# Designing a minibinder against an Azospirillum discoidin domain-containing protein

The target was a discoidin domain-containing protein from Azospirillum, possibly a single domain of it.

Target sequence: MGLSYATMHNIGQVGTTKPSLAPAAGTGSPQNGAAVDRLGYYTGIGSVQYSTAGGANGGTITAKLQHSVDGSSGWTDYGDPVVKTLTGTNPSGIIELPVNLAGANRYVRVVADADPTGGTPTSIVAGVIALFGKDRV

Starting binder: SELMTYLLFMELLIAVGLPGKYSSDEIIREFERRARSFDREMLIRVGEEILEFLKEQGYPEKYIEAVRRFLEVLRQ

Computed backbone of the complex, before any changes:
């Protein structure tokens, strides 16, 4: 297991972080974050933080990035989704989505789908996007 | 780092959103304690950015107030 991309790239790089998915109760369907303008950055890390309650002890959280030309419409998946299988009682954690942004359209967003099972489960998800590697001409 | 500071604030907001688990005072006390290892100027700047984001997204006052209260503690 190597160092995370964020750890290796934070040293000496110009970066910025933006919120994307404001804290949202899970619905069992995809929930879309706000568009983040990635222009000028060639690497990034999306994240989805989650917490569950109500006796949750199974199910999944799915996290992915999407991209769009204009930040309003035409959103398509960028990279593969990450599926976190929930274990233990009322699990919480974070899903990291390291990404090469060179191939992305200008706008990116976090999308999360929280589908816990067990008991009377509830969930909250939130997401940010960290951008690194801005060109300095 | 700015990313870690954003993650701290998102964790605070998740705690605010969990039904019936924590009081506002408990949340502010715990996150004030955890924030002592963070850069104070970075915390204030990121907190203000998150307030603007929550307002732009039309989020309930309980989230906005929690961040506002946390920033008041940081500015003391």
């Amino acid at each position: 297991m190597g160092l995370s991309y964020a750890t290796m790239h934070n040293i000496g790089q110009v970066g910025t972080t933006k919120p994307s998915l404001a804290p949202a109760a899970g619905t069992g369907s995809p929930q879309n974050g706000a568009a983040v303008d990635r222009l000028g950055y060639y690497t990034g890390i999306g994240s989805v933080q989650y917490s569950t309650a109500g006796g949750a002890n199974g199910g999944t959280i799915t996290a992915k990035l999407q991209h769009s030309v204009d930040g309003s419409s035409g959103w398509t998946d960028y990279g593969d989704p990450v599926v976190k299988t929930l274990t233990g009682t009322n699990p919480s954690g974070i899903i990291e989505l390291p990404v090469n942004l060179a191939g992305a359209n200008r706008y990116v967003r976090v999308v999360a789908d929280a589908d816990p099972t067990g008991g009377t489960p509830t969930s909250i998800v939130a997401g940010v996007i960290a951008l690194f590697g801005k060109d300095r001409v | 780092s700015e990313l870690m500071t954003y993650l701290l604030f998102m964790e605070l907001l998740i705690a605010v959103g969990l039904p019936g688990k924590y009081s506002s005072d408990e949340i502010i006390r715990e996150f004030e304690r955890r924030a002592r290892s963070f850069d104070r100027e970075m915390l204030i700047r990121v907190g203000e950015e998150i307030l603007e984001f929550l307002k732009e997204q039309g989020y309930p006052e309980k989230y906005i107030e929690a961040v506002r209260r946390f920033l008041e503690v940081l500015r003391q």

All structures and binding effects described here were predicted by computation, and none was measured.

## 1. I14A/L54E

Binder I14, in helix 1, rested against target Q49, S51, I124 and A126, while L54, in helix 3, only grazed target A22 and P23. The predicted effect was strongly negative, and the variant could not be placed reliably on the target. Alanine probably gave up useful hydrophobic bulk, and glutamate may have brought charge into nonpolar surroundings, but the two effects could not be separated.

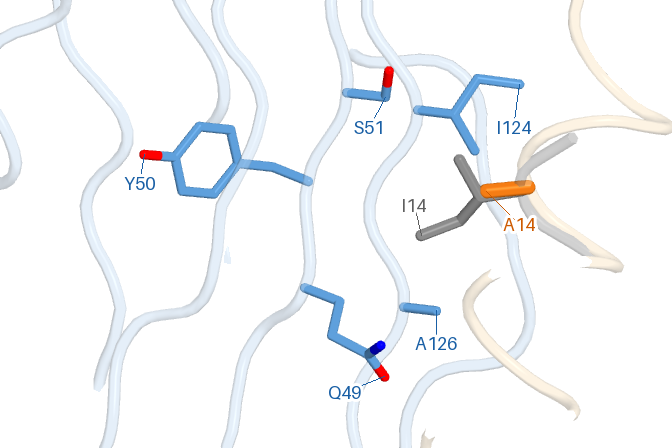
I14A overlaid on the earlier pose, with the old side chain gray, the new one orange, and target residues including Q49, S51, I124 and A126 blue. Here and below, any dashes link polar atoms that lie close in one sampled model; the text goes by what most predictions agree on, which may be fewer bonds.

## 2. L7A

In helix 1 of the starting design, L7 lay against target Q49 and I94, and its backbone hydrogen-bonded to Q49. The modelled interface deteriorated sharply. Alanine kept the hydrogen bond but lost both packing contacts, and binder M10 lost touch with target P19. The value of this position therefore seemed to lie in leucine's bulk.

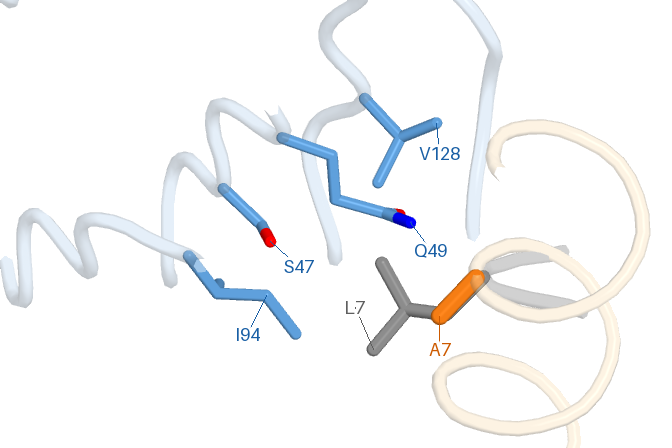
L7A beside target S47, Q49, I94 and V128.

## 3. L3M/E11L

Both swaps fell in helix 1, where L3 touched target A130 and E11 brushed target Q49. Together they were predicted to diminish binding greatly. No dependable binding arrangement emerged, so there were no contacts to explain the loss.

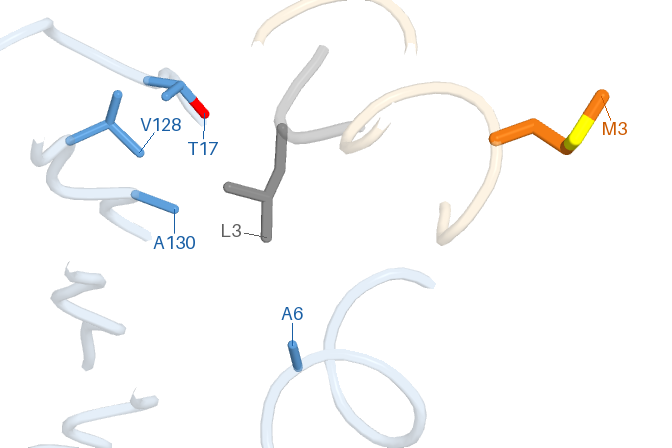
L3M superimposed on the earlier pose, near target T17, V128 and A130.

## 4. L54I

Binder L54 had only marginal contact with target A22 and P23. With isoleucine there, the modelled interaction got much weaker. The new residue made no lasting target contact, and target P23 lost binder Y63 while gaining binder M10. Isoleucine matches leucine in size but branches closer to the backbone, which may have disturbed how helices 3 and 4 fitted together.

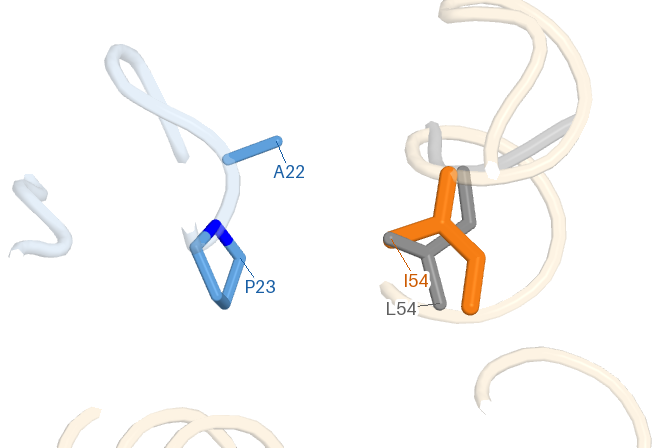
L54I with target A22 and P23.

## 5. E11I/L18M

Binder E11 sat at the edge of target Q49, and L18, in the loop after helix 1, leaned on target S51 and I124. This variant was inferior by the score to the current lead, still the starting design.

Binder I11 grazed target I94, and M18 kept target S51 but lost I124. Binder L7 also lost its hydrogen bond to target Q49, although M10 reached target P23. Flexible methionine may have fitted less snugly than leucine, or isoleucine may have shifted the helix.

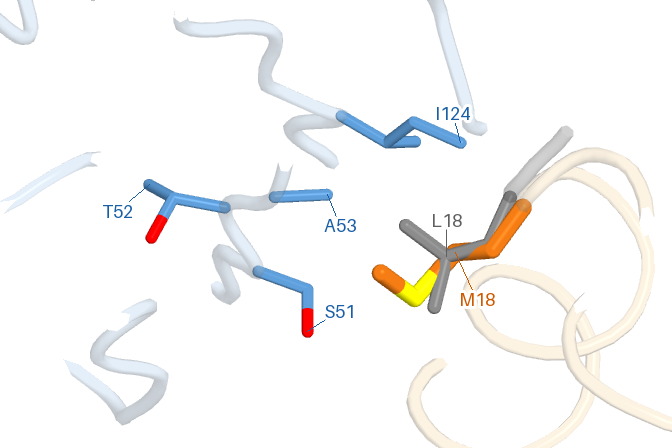
L18M next to target S51, T52, A53 and I124.

## 6. E2T/L13D

In helix 1, E2 contacted target T16 and T17 and hydrogen-bonded to the T17 backbone, while L13 lay against target P23. The swaps had a large negative predicted effect, leaving the binder's placement uncertain. Threonine may have been too short for the hydrogen bond, and charged aspartate is a poor partner for a proline ring. Either could have been responsible.

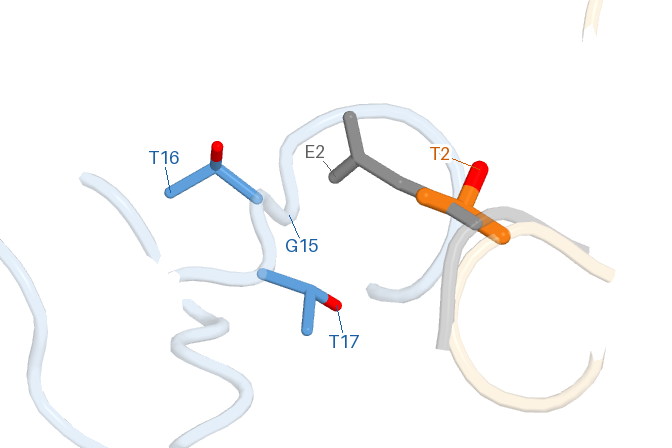
E2T alongside target G15, T16 and T17.

## 7. F53N

From helix 3, binder F53 reached target P19, S20, A22 and A34. Asparagine was predicted to diminish binding severely, and no trustworthy complex was obtained. A small polar amide probably could not replace a broad aromatic ring on this largely nonpolar patch.

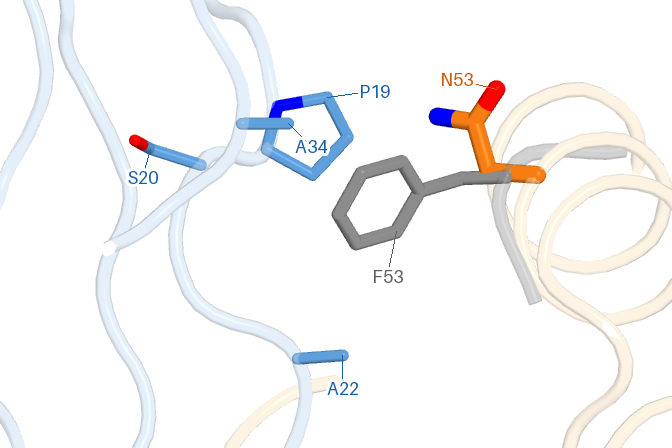
F53N laid onto the earlier pose, with target P19, S20, A22 and A34.

## 8. L18H/Y59R

Both positions lay in binder loops. L18 touched target S51 and I124, while Y59 rested on target A22 and P23 and hydrogen-bonded to their backbone. The modelled interaction got weaker, so the starting design remained the current lead.

Binder H18 nevertheless made broader contact, including hydrogen bonds to target S51 and T122, and binder E49 gained a salt bridge with target K18. R59 kept the backbone bonds but no longer lay against target P23, while binder L7 and M10 lost packing with target Q49 and P19, respectively. The added polar contacts apparently did not make up for the lost packing, perhaps because polar groups must shed water to pair.

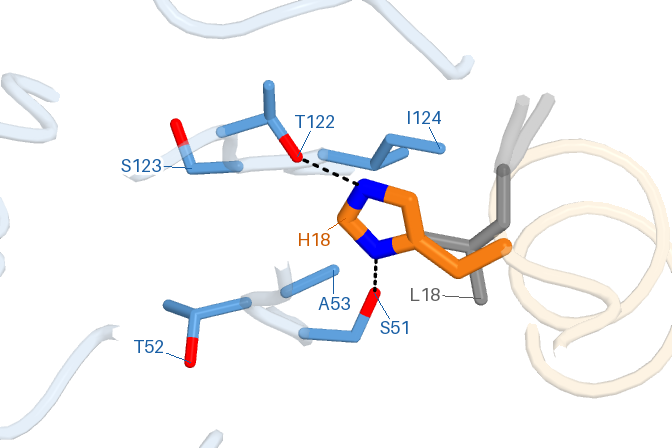
L18H among target S51, T52, A53, T122, S123 and I124.

## 9. L3Y

Near the start of helix 1, L3 contacted only target A130. Tyrosine was predicted to boost binding, and this variant became the current lead.

Y3 spread across target I45, S47, E96, V128 and A130 and formed a hydrogen bond to E96. Its ring probably covered strand surface that leucine had left open, while its hydroxyl suited the acidic neighbour. Because the swap came alone, the gain could be assigned to it.

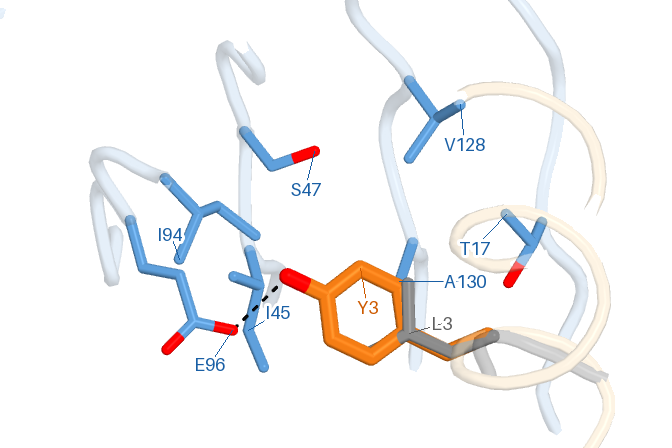
L3Y with target residues including I45, S47, E96, V128 and A130.

## 10. Y6N/P19T

Binder Y6, in helix 1, touched target T17, P19 and V128. The binder's own P19, in a loop, skimmed target T122. The predicted effect was roughly neutral against the L3Y lead, and neither swap was kept.

N6 retained only target T17, and binder T19 had no persistent contact. Binder E2 gained a hydrogen bond to target T16, and binder E49 a salt bridge with target K18, which may have offset the loss of the ring.

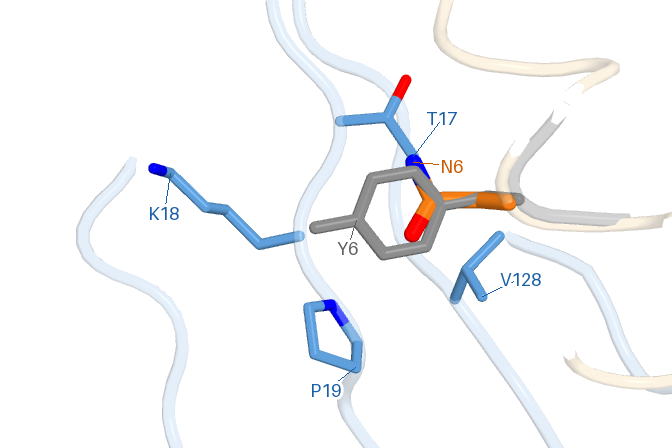
Y6N facing target T17, K18, P19 and V128.

## 11. M10K

In the middle of helix 1, M10 nestled against target P19, A126 and V128. The variant was far inferior by the score and had no convincing position on the target. Lysine is long and flexible like methionine, but burying its charge among these nonpolar residues was probably costly.

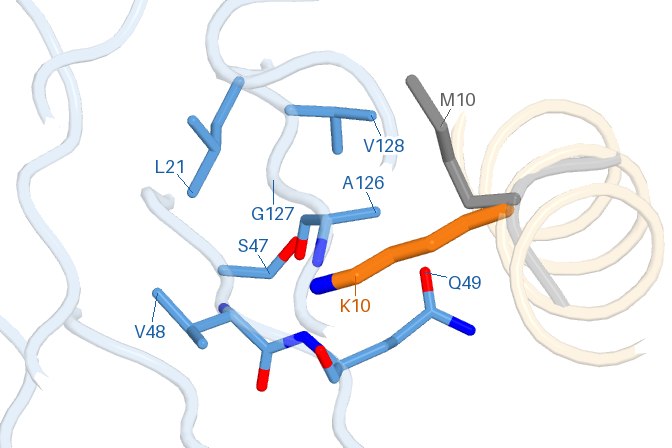
M10K overlaid on the earlier pose, near target L21, S47, Q49, A126 and V128.

## 12. E11L/E49Q

Binder E11, in helix 1, and E49, in helix 3, made only glancing contact with target Q49 and T17, respectively. The modelled interface deteriorated. L11 still just reached target Q49, and the new binder glutamine had no stable partner, so the contacts explained little. Removing two negative charges may have mattered. All three variants that replaced E11 with a hydrophobic residue fared worse, though each carried a second swap.

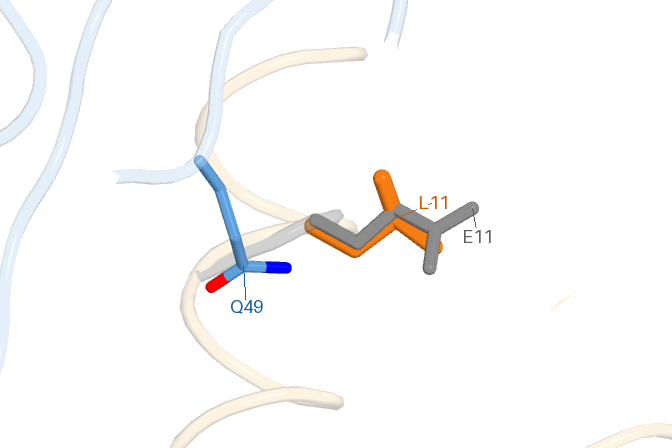
E11L beside target Q49.

## 13. S24D/A66M

Neither binder S24, in helix 2, nor A66, in helix 4, was in regular contact with the target. The modelled interface improved, and both swaps joined L3Y in the current lead.

The new residues also stayed off the target, but binder M10 gained contact with target P23, and binder I14 with target V125. The benefit was presumably indirect: aspartate can stabilize the start of a helix, and methionine can fill space between helices. Neither swap could be credited alone.

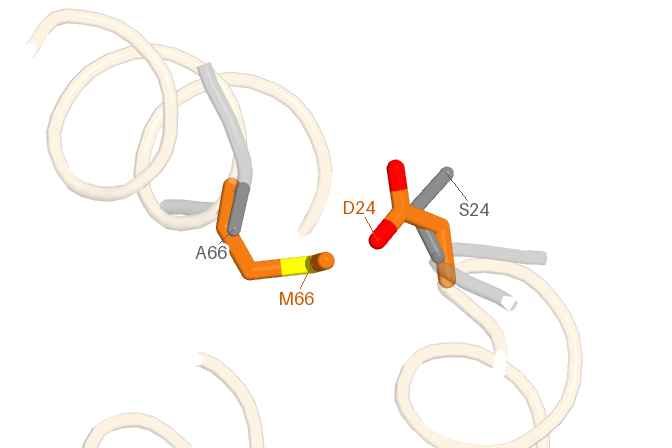
S24D/A66M, with no target residue near enough to be drawn.

## 14. F53Y

The ring of binder F53 sat against target P19, S20, A22 and A34. Adding a hydroxyl had a negative predicted effect, and the swap was dropped. Y53 hydrogen-bonded to the backbone of target S20 and kept P19 and A22, but lost packing with S20 and A34. Accommodating the hydroxyl may have pushed the ring out of its best fit. As with asparagine, a more polar residue suited this site less well.

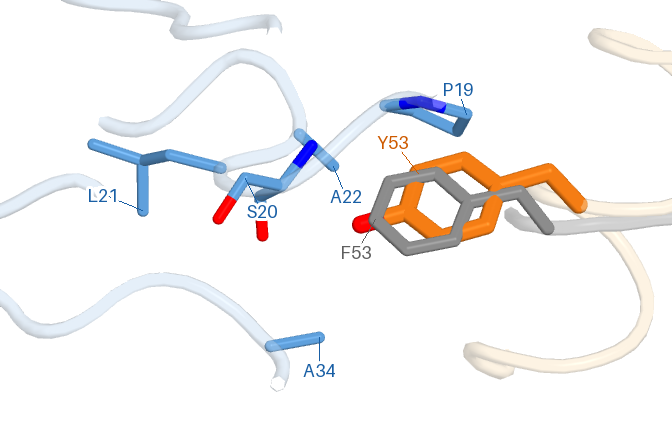
F53Y among target P19, S20, L21, A22 and A34.

## 15. I14P

In the current lead, I14 touched target Q49, S51, I124, V125 and A126. With proline, the modelled interaction became far weaker.

P14 kept only target I124. Binder L7 lost its hydrogen bond, and M10 shifted from target P23 and A126 to Q49. New contacts, including a hydrogen bond from binder K21 to the backbone of target N90, did not compensate. Proline has less reach and lacks a backbone amide hydrogen, so it probably both reduced packing and distorted helix 1.

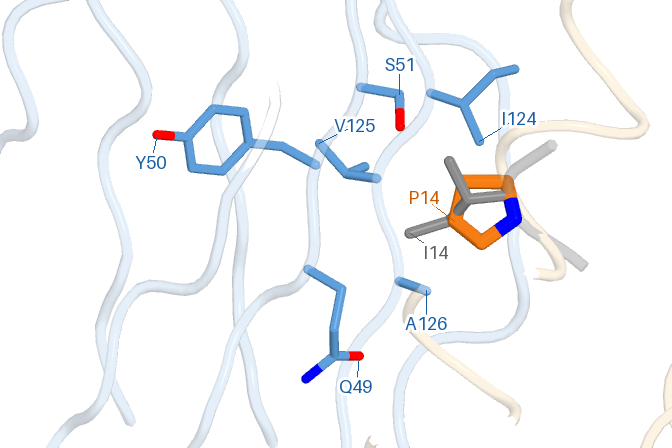
I14P opposite target Q49, Y50, S51, I124, V125 and A126.

## 16. M4G

Binder M4 lay in helix 1 without any sustained target contact. Predicted binding was essentially unchanged, and the swap was not carried forward. Glycine made no lasting contact either, suggesting that this side chain contributed little to the interface.

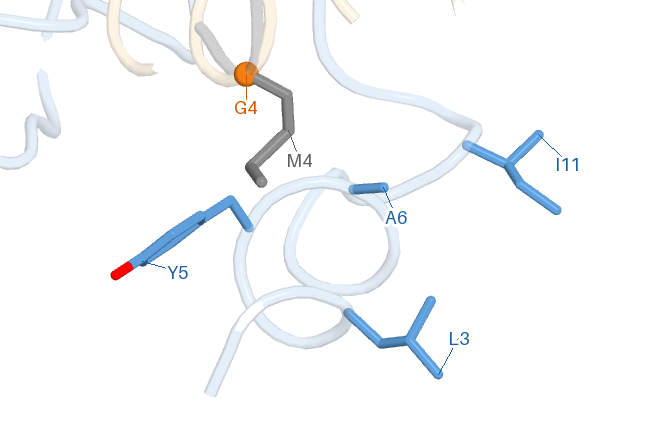
Binder swap M4G with target L3, Y5, A6 and I11.

## The final design and what this target wants

The best design overall carried L3Y/S24D/A66M. It was superior to the start by the score, and its interface was predicted with confidence.

Final binder: SEYMTYLLFMELLIAVGLPGKYSDDEIIREFERRARSFDREMLIRVGEEILEFLKEQGYPEKYIEMVRRFLEVLRQ

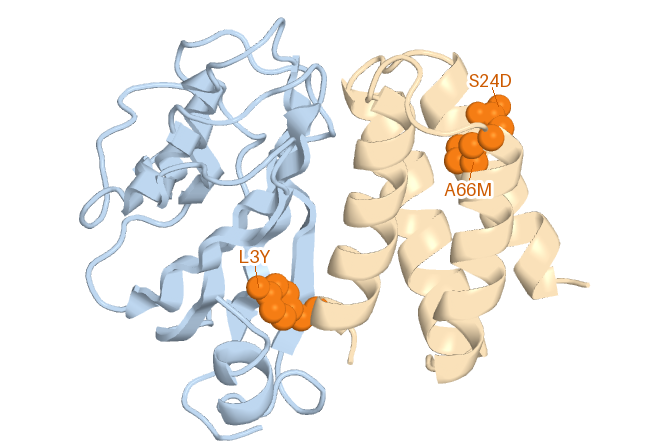
The final complex, with the target pale blue, the binder pale orange and the side chains changed from the start as orange spheres.

The predictions favored a mostly hydrophobic helix face laid across the target's strands. On the binder, that meant tyrosine at position 3 to reach target E96, leucine at 7 against target Q49 and I94, uncharged methionine at 10 over target A126 and V128, and a bulky, helix-compatible residue at 14 near target I124. Beside these, phenylalanine at binder position 53 suited the patch formed by target P19, S20, A22 and A34.

Binder E2, L13, L18 and Y59 completed the interface, although they were changed only in pairs, along with Y63, which was never varied. Positions 4 and 6 appeared more tolerant, and D24 with M66 helped from outside the interface.

The predictions argued against shrinking binder position 7, or placing lysine at 10, proline at 14, more polar residues at 53 or isoleucine at 54. Less certainly, they favored keeping E11. Extra hydrogen bonds accompanied a predicted gain only when packing grew with them.